Biochemist: The target is an ASCH domain-containing protein from Glycomyces: MRAFTVRPPWPDLIARGGKTIENRVRRTNYTGPVAVHAGKTLAVAEWEWARKTFGPILIPRKDNLVLGAVVAVADLVDCHAAGWPSACNTAACKSWGEMGGDIWHWVLADVRPLAEPVPARGQLGLWTPDPDLTAAIEAALDCKE

The starting minibinder is: SKEEDIKAAQRIIEEYAQRYNDPQGLAELKDGLMFLKDAESDKEAKAILKELRRLMKELEAQQ

Predicted starting complex, target first:
């Protein structure tokens, strides 16, 4: 299992809002399970825009945002350059993909929000949770058993 | 030390901002600094700085 860190409030759109494209400056060859980690850094202007655009159900008040925690698990299923023919001609890329010569689209599938966030520190890029964090994430996915 | 690694990351960010007009690359370098500041040990901080230096080299190769 790998993980990637996203600035709030964007993790809420990934977890519950159908945002299945992650825009990154680096490509990856990894495919498989990923944890979606909400970072501690909040850009107030981005939060205001997202809340106005997507509403208060999807974008909580600043005081209720999850910070510094894993909020969902998904599958990373593709990575392609922004605008790449056939790979980037999807509704997801049209809705969520940024365009530019140095932008990569990381494509997510099967997003499963956690019932309870799992606290963790963020790292650059596509990082590997330690065994304790991995076990906590897996337990949070199975918490209804 | 973590404090020395923070100063090194700040220098990397300043040099990149002066040499290139790449706001997306710069934003990711700045995220790396925030993760470094949040590190709880010198070992963790050193690992994050190593990844930040790798990111810098990859971004420069795209210029």
């Amino acid at each position: 299992m790998r993980a990637f860190t996203v600035r709030p409030p964007w993790p809420d759109l990934i977890a519950r809002g159908g945002k299945t494209i992650e825009n990154r400056v680096r490509r990856t060859n990894y495919t498989g399970p990923v944890a979606v980690h909400a970072g501690k850094t909040l850009a107030v202007a981005e939060w205001e825009w997202a809340r106005k655009t997507f509403g208060p159900i999807l974008i909580p008040r600043k005081d209720n945002l999850v910070l510094g925690a894993v909020v969902a698990v998904a599958d990373l299923v593709d990575c392609h350059a922004a605008g790449w023919p056939s790979a980037c001609n999807t509704a997801a890329c049209k809705s969520w993909g940024e365009m530019g010569g140095d932008i990569w689209h990381w494509v997510l599938a099967d997003v499963r929000p956690l019932a309870e966030p799992v606290p963790a520190r963020g790292q650059l890029g596509l990082w590997t949770p330690d065994p304790d964090l991995t076990a906590a994430i897996e337990a949070a996915l199975d918490c209804k058993e | 030390s973590k404090e020395e690694d923070i100063k090194a990351a700040q220098r990397i960010i300043e040099e990149y901002a002066q040499r290139y007009n790449d706001p997306q690359g710069l934003a990711e370098l700045k995220d790396g600094l925030m993760f470094l500041k949040d590190a709880e040990s010198d070992k963790e901080a050193k690992a994050i700085l190593k990844e930040l230096r790798r990111l810098m080299k990859e971004l420069e190769a795209q210029q």

Structural biologist: Every structure here, and every gain, loss or tie in binding, is computed rather than measured.

Biochemist: Before I order the binder with p.Gln24Glu, p.Asp31Asn and p.Leu55Met, are they predicted to hurt binding?

Structural biologist: Yes, badly. In the starting design, Gln24 hydrogen-bonds to target Glu98, Asp31 forms a salt bridge with target Arg7, and Leu55 rests on target Arg26. The mutant has no reliable placement. Repulsion from Glu98 or the neutralized Asp31 could be responsible, but the replacements can't be separated.

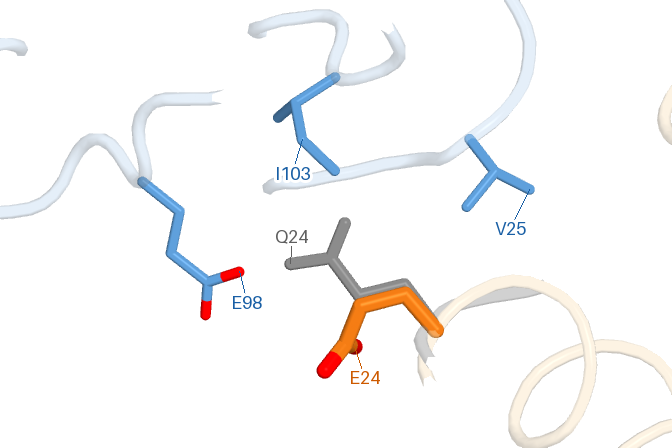
Replacement p.Gln24Glu, overlaid on the earlier pose near target Val25, Glu98 and Ile103, with the old side chain gray, the new orange and the target blue. The close-ups each come from a single predicted structure, whose polar contacts are dashed; a bond that most other predictions lack is treated as absent in the text.

Biochemist: Pick the word for predicted binding with p.Lys37Glu: stronger or weaker?

Structural biologist: Weaker, with an uncertain pose. Lys37, on the binder's second helix, has no lasting contact with the target, so the contacts don't explain this.

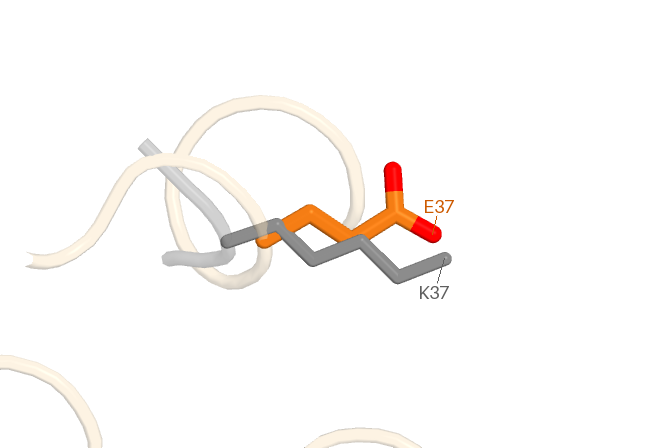
Replacement p.Lys37Glu, with no target residue near enough to draw.

Biochemist: Does p.Leu55Gln strengthen or weaken the modelled complex?

Structural biologist: Weakens it greatly, leaving no dependable pose. Leu55, on the binder's third helix, lies against target Arg26. Arginine has a hydrocarbon stem beneath its charged tip, which probably suits leucine better than a polar amide.

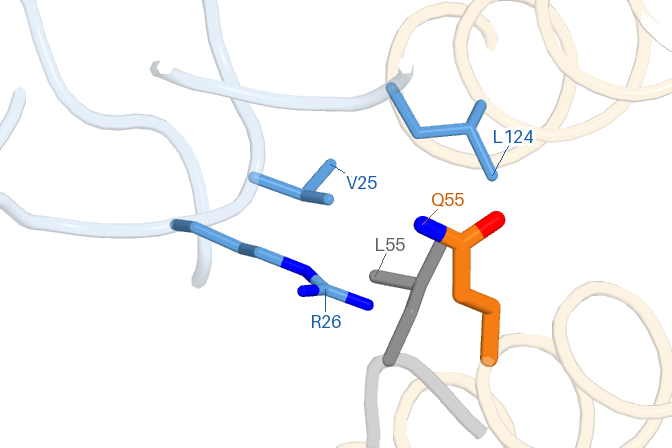
Replacement p.Leu55Gln near target Val25, Arg26 and Leu124.

Biochemist: Compare p.Glu40Gln plus p.Leu55Met with the current lead: which is expected to bind more tightly?

Structural biologist: The lead, by far; the mutant can't be placed reliably. Binder Glu40, in a loop, pairs with target Arg121, and glutamine lacks the necessary charge. Methionine also reshapes the side chain facing target Arg26. Either could matter.

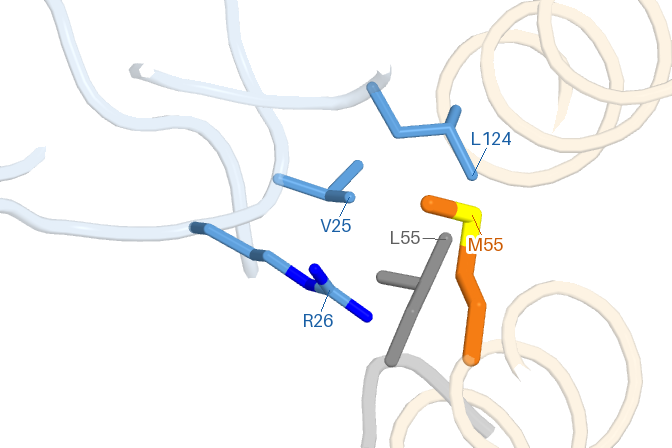
Replacement p.Leu55Met near target Val25, Arg26 and Leu124.

Biochemist: What happens to predicted binding with p.Met34Glu and p.Arg54Ser?

Structural biologist: It probably improves, and this becomes the current lead. Binder residue 34 only grazes target Thr41 before and after, while 54 makes no steady contact. Binder Glu28 gains a hydrogen bond to the target's Val25 backbone. A more negative binder may suit this arginine-rich surface, though that didn't hold for p.Lys37Glu.

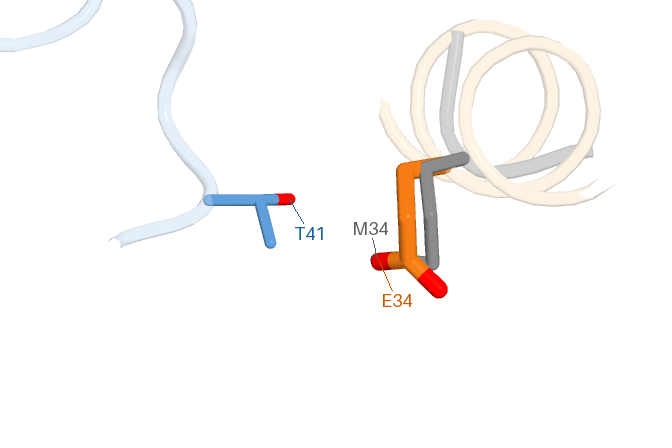
Replacement p.Met34Glu beside target Thr41.

Biochemist: Evaluate p.Glu28Asn with p.Glu40Asp: a better, worse or equivalent predicted binder?

Structural biologist: Much worse, without a credible pose. In the lead, Glu28 lies against target Val25 and bonds to its backbone, while Glu40 pairs with target Arg121. Both replacements shorten the side chain, so lost reach is a plausible cause.

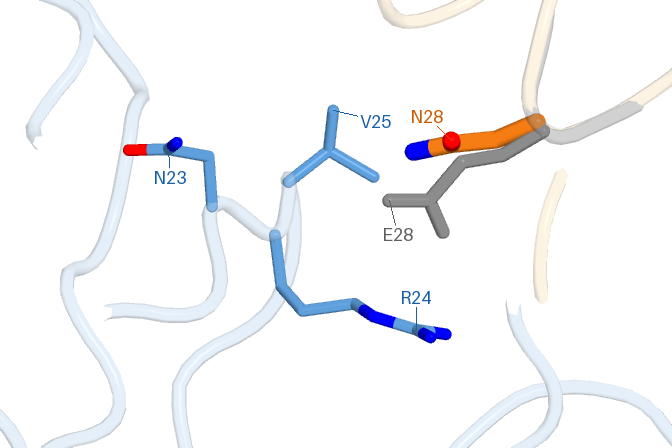
Replacement p.Glu28Asn, overlaid on the earlier pose near target Asn23, Arg24 and Val25.

Biochemist: Would p.Asp31Thr, p.Glu34Asp and p.Glu44Arg be expected to hurt binding?

Structural biologist: Yes, severely, and no clear pose emerges. The binder gives up the acids pairing with target Arg7 and Arg121, and its new Arg44 might repel Arg121. Shortening Glu34, which just brushes target Thr41, has no separable effect.

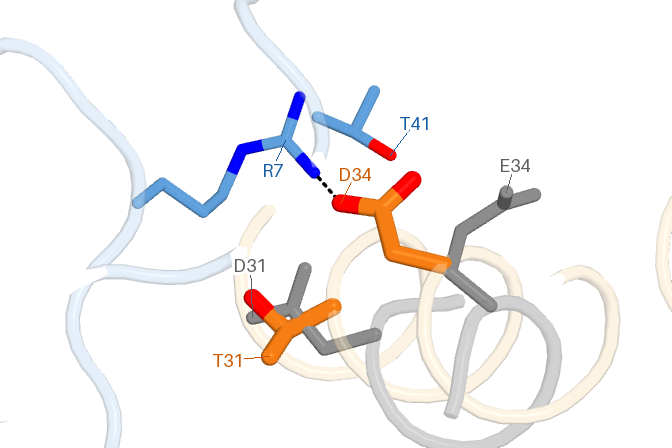
Replacements p.Glu34Asp and p.Asp31Thr near target Arg7 and Thr41.

Biochemist: Is modelled binding stronger or weaker with p.Gln24Leu, p.Glu40Trp and p.Glu44Tyr?

Structural biologist: Far weaker, with the placement unresolved. Leucine can't make Gln24's hydrogen bond to target Glu98, and uncharged rings replace both acids that pair with target Arg121. Those salt bridges may be the greater loss, so this says little about leucine itself.

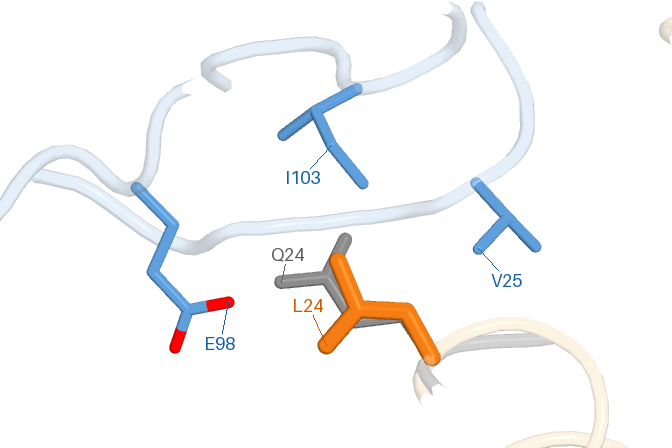
Replacement p.Gln24Leu, overlaid on the earlier pose near target Val25, Glu98 and Ile103.

Biochemist: Do p.Gly25Phe, p.Ala27Gln and p.Glu51Trp strengthen or weaken the predicted complex?

Structural biologist: They weaken it sharply. The original binder residues skim target Val25, Arg7 and Leu124, respectively. Each replacement is bulkier, and the mutant finds no convincing pose, perhaps because the extra volume crowds the interface.

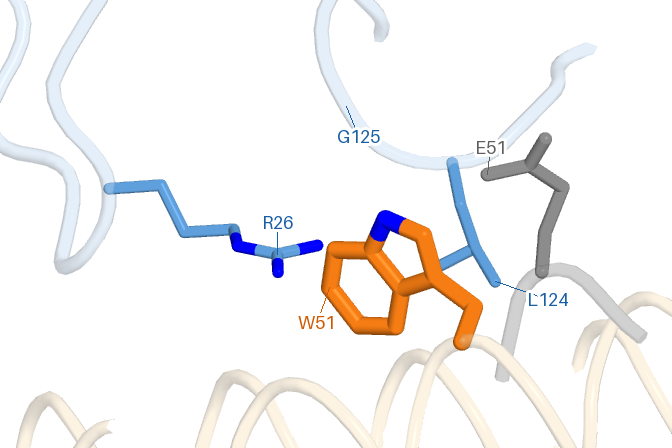
Replacement p.Glu51Trp near target Arg26, Leu124 and Gly125.

Biochemist: Which should bind more tightly in the prediction, the current lead or a mutant with p.Gly32Leu, p.Phe35Glu and p.Glu40Gly?

Structural biologist: The lead, by a wide margin; the mutant's pose is unreliable. Binder Phe35 covers target Thr5, Gly122, Gln123 and Leu124, where a charge may be unwelcome. Meanwhile, binder position 32 gains bulk beside Leu124, and position 40 gives up its partnership with target Arg121.

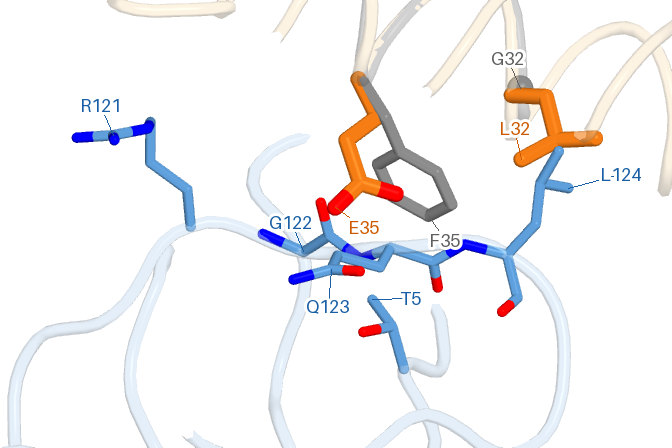
Replacements p.Phe35Glu and p.Gly32Leu, overlaid on the earlier pose near target Thr5 and Arg121 through Leu124.

Biochemist: What becomes of computed binding with p.Glu28Asp and p.Leu55Ile?

Structural biologist: It probably deteriorates a great deal, and the pose becomes uncertain. These look conservative, but aspartate may fall short of the target's Val25 backbone, and isoleucine branches closer to the main chain, possibly spoiling the fit against target Arg26.

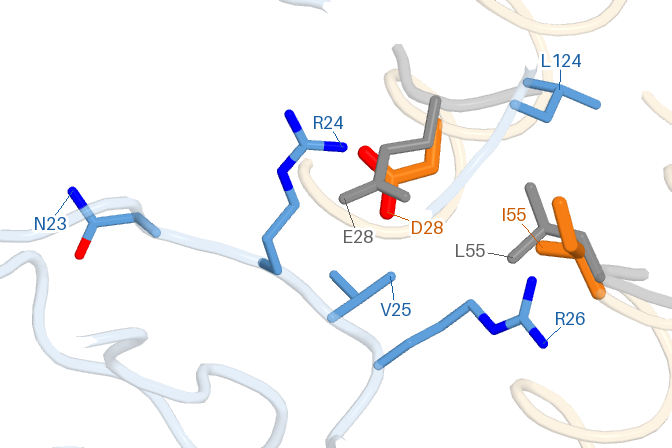
Replacements p.Glu28Asp and p.Leu55Ile near target Asn23 through Arg26 and Leu124.

Biochemist: Is the predicted binder better, worse or equivalent with p.Glu28Asp, p.Gly32Leu and p.Asp38Gln?

Structural biologist: Much worse, with no trustworthy placement. Binder Asp38 lies against target Lys40 and Arg121, forming a salt bridge with the lysine that glutamine can't supply. The shortened acid at 28 and added bulk at 32 are also suspects.

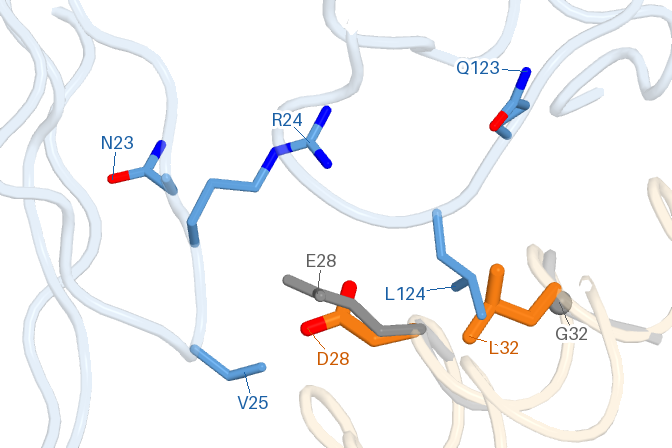
Replacements p.Glu28Asp and p.Gly32Leu, overlaid on the earlier pose near target Asn23, Arg24, Val25, Gln123 and Leu124.

Biochemist: Before p.Phe35Asn goes on the order sheet, is it predicted to hurt binding?

Structural biologist: Yes, heavily; the mutant has no settled pose. The binder's ring spans target Thr5 and Gly122 through Leu124. Asparagine's small polar amide seems a poor substitute, perhaps because it offers Leu124 so little nonpolar surface.

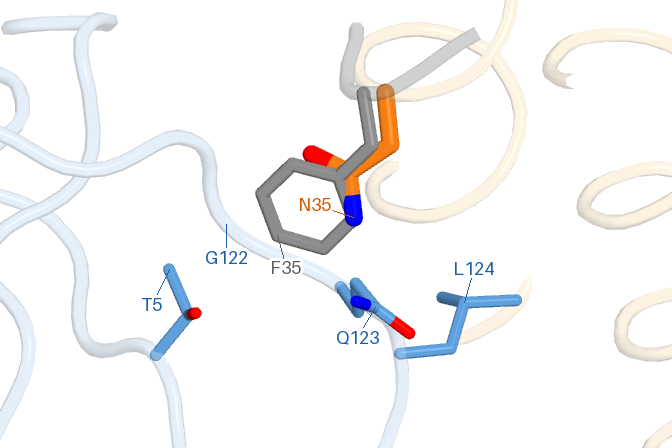
Replacement p.Phe35Asn near target Thr5, Gly122, Gln123 and Leu124.

Biochemist: Stronger or weaker predicted binding for p.Gln24Met, p.Ala47Lys and p.Gln62Arg?

Structural biologist: Stronger, making this the current lead. Binder Met24 gives up the hydrogen bond to target Glu98 but keeps Ile103 and spreads across Asn23, Arg24 and Val25. Binder Arg62 stays against target Asp102 and adds a hydrogen bond to the Val25 backbone, while Lys47 makes no steady contact.

Elsewhere, binder Glu28 trades its bond to that backbone for a salt bridge with target Arg24, and Asp38 gains a backbone hydrogen bond with target Arg121. Methionine's flexible packing and arginine's reach may both help, but neither is isolated.

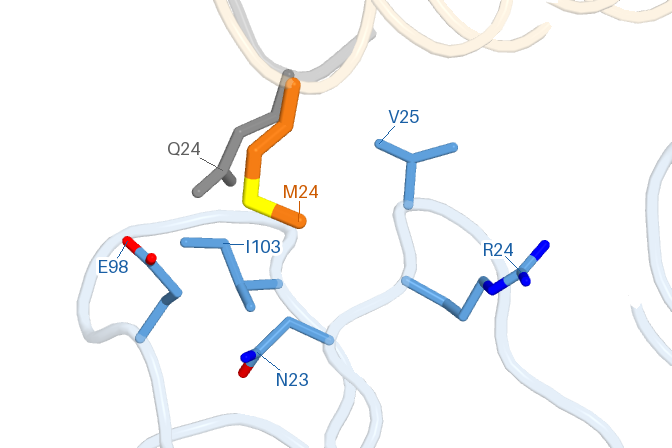
Replacement p.Gln24Met near target Asn23, Arg24, Val25, Glu98 and Ile103.

Biochemist: Do p.Gly32Leu, p.Phe35Leu and p.Arg62Met strengthen or weaken the computed complex?

Structural biologist: They weaken it greatly, leaving its arrangement in doubt. Methionine can't reproduce Arg62's hydrogen bond to target Val25, and both leucines alter the surface facing target Leu124. Every mutant with p.Gly32Leu has fared badly so far, but always alongside other replacements.

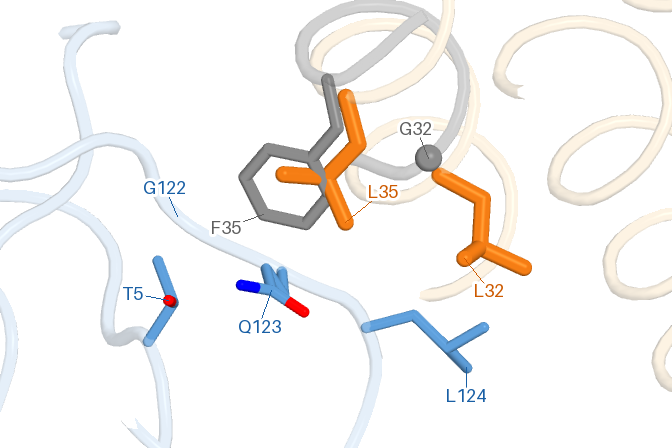
Replacements p.Phe35Leu and p.Gly32Leu near target Thr5, Gly122, Gln123 and Leu124.

Biochemist: Compare p.Glu44Pro, p.Leu52Val and p.Glu58Asn together against the current lead: which has the tighter predicted binding?

Structural biologist: The lead, easily; the mutant lacks a reliable pose. Proline removes an acid paired with target Arg121 and may distort the binder's third helix. Valine shrinks a residue grazing target Leu124, and asparagine removes the negative charge beside target Arg26.

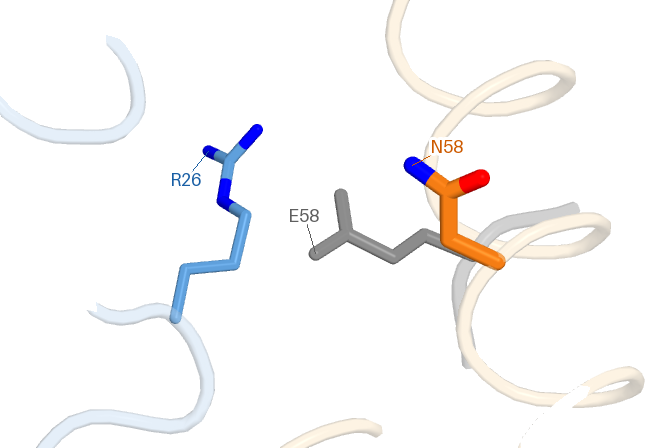
Replacement p.Glu58Asn, overlaid on the earlier pose beside target Arg26.

Biochemist: What happens to modelled binding with p.Phe35Thr?

Structural biologist: It probably stays level, so the lead is unchanged. Threonine keeps target Gln123 and Leu124 but loses Thr5 and Gly122. Binder Glu34 gains a hydrogen bond to target Thr41, and Glu28 swaps its Arg24 salt bridge for a bond to the Val25 backbone. Binder Met24 and Ala27 lose contacts with target Val25 and Arg7, respectively.

So the ring isn't indispensable here. Threonine's methyl group may supply packing that asparagine can't, although asparagine appeared in an earlier lead.

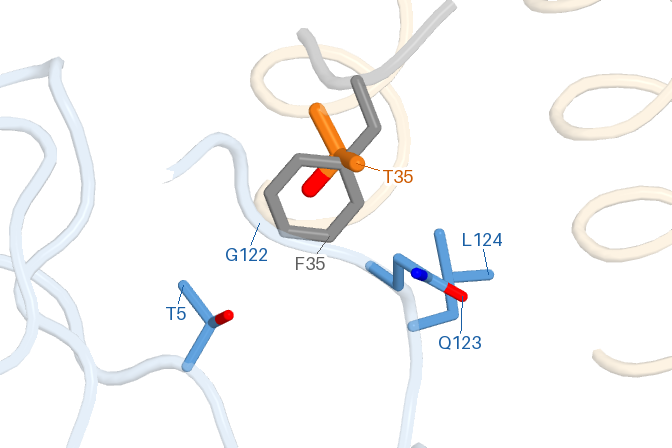
Replacement p.Phe35Thr near target Thr5, Gly122, Gln123 and Leu124.

Biochemist: Evaluate p.Lys30Glu: better, worse or equivalent in the prediction?

Structural biologist: Better, and it becomes the current lead. Binder Lys30 only brushes target Arg7, whereas glutamate forms a salt bridge with it, presumably turning repulsion into attraction. One helical turn along, binder Glu34 now rests on target Lys40 and hydrogen-bonds to the backbone at Lys40 and Thr41.

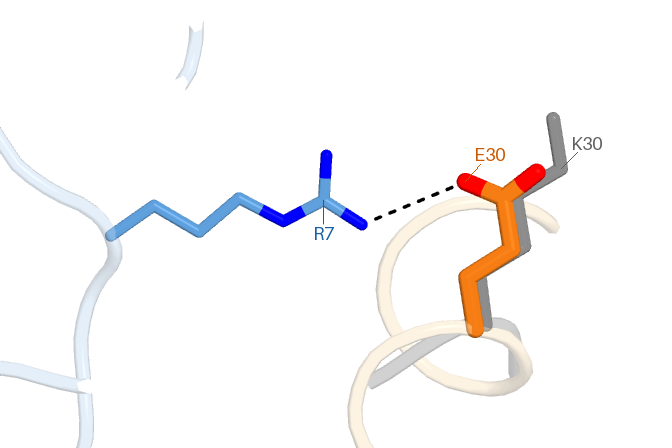
Replacement p.Lys30Glu beside target Arg7.

Biochemist: If I order p.Glu51Val with p.Leu55Tyr, should I expect binding to suffer?

Structural biologist: Yes, the predicted drop is large. Binder Val51 settles against target Leu124, which glutamate only grazed, and Tyr55 touches Leu124 as well as Arg26. Binder Glu58 and Arg62 gain packing on target Arg26 and Val25, but Glu28 loses its salt bridge with target Arg24. That loss hardly explains the drop, since p.Phe35Thr tolerates it. Added packing evidently guarantees nothing.

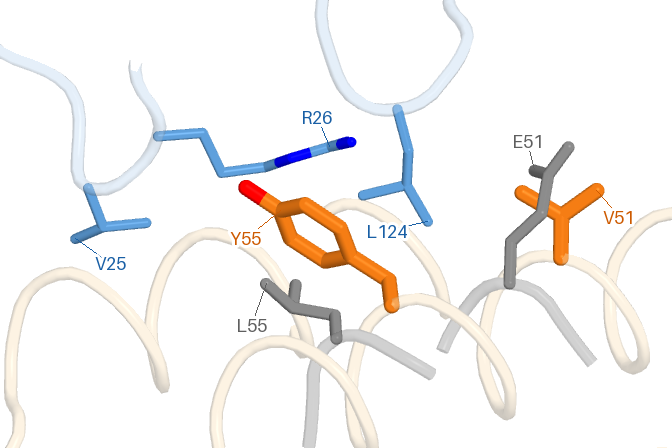
Replacements p.Leu55Tyr and p.Glu51Val near target Val25, Arg26 and Leu124.

Biochemist: Which design comes out best overall?

Structural biologist: The one carrying p.Gln24Met, p.Lys30Glu, p.Met34Glu, p.Ala47Lys, p.Arg54Ser and p.Gln62Arg. It has a confidently modelled interface and far better predicted binding than the start.

Its sequence is: SKEEDIKAAQRIIEEYAQRYNDPMGLAELEDGLEFLKDAESDKEAKKILKELRSLMKELEARQ

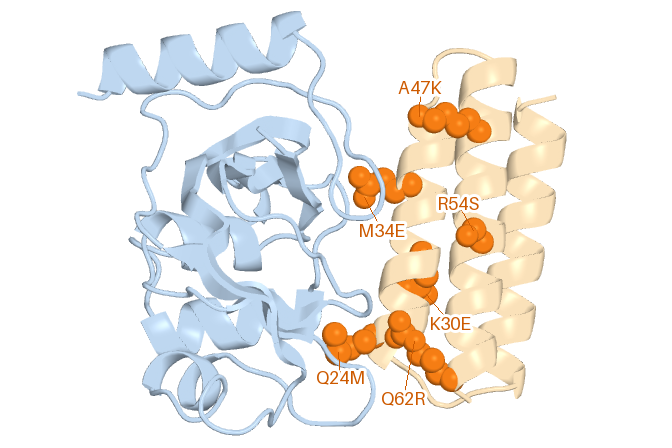
The final complex, with the target pale blue, the binder pale orange and side chains that differ from the start as orange spheres.

Biochemist: What does this target want from a binder?

Structural biologist: The predictions favor acids facing its basic residues. Binder Glu30 and Asp31 meet target Arg7, Glu28 meets Arg24, Glu58 meets Arg26, Asp38 meets Lys40, and Glu40 and Glu44 meet Arg121. Binder Glu34 adds hydrogen bonds at target Lys40 and Thr41. The clearest single case for an acid is position 30.

They also favor nonpolar packing between those charges: binder Met24 across target Asn23 through Val25 and Ile103, Leu55 on Arg26, Leu59 on Val25, and Phe35 against the stretch ending at Leu124, where threonine does about as well. Binder Arg62 supplies a long hydrogen-bond donor to the target's Val25 backbone.

The replacements to avoid on their own evidence are glutamine at binder position 55, asparagine at 35 and glutamate at 37. Shortening or neutralizing the interface acids, or enlarging binder Gly25, Ala27 and Gly32, also looks unfavorable, though that rests on combined replacements.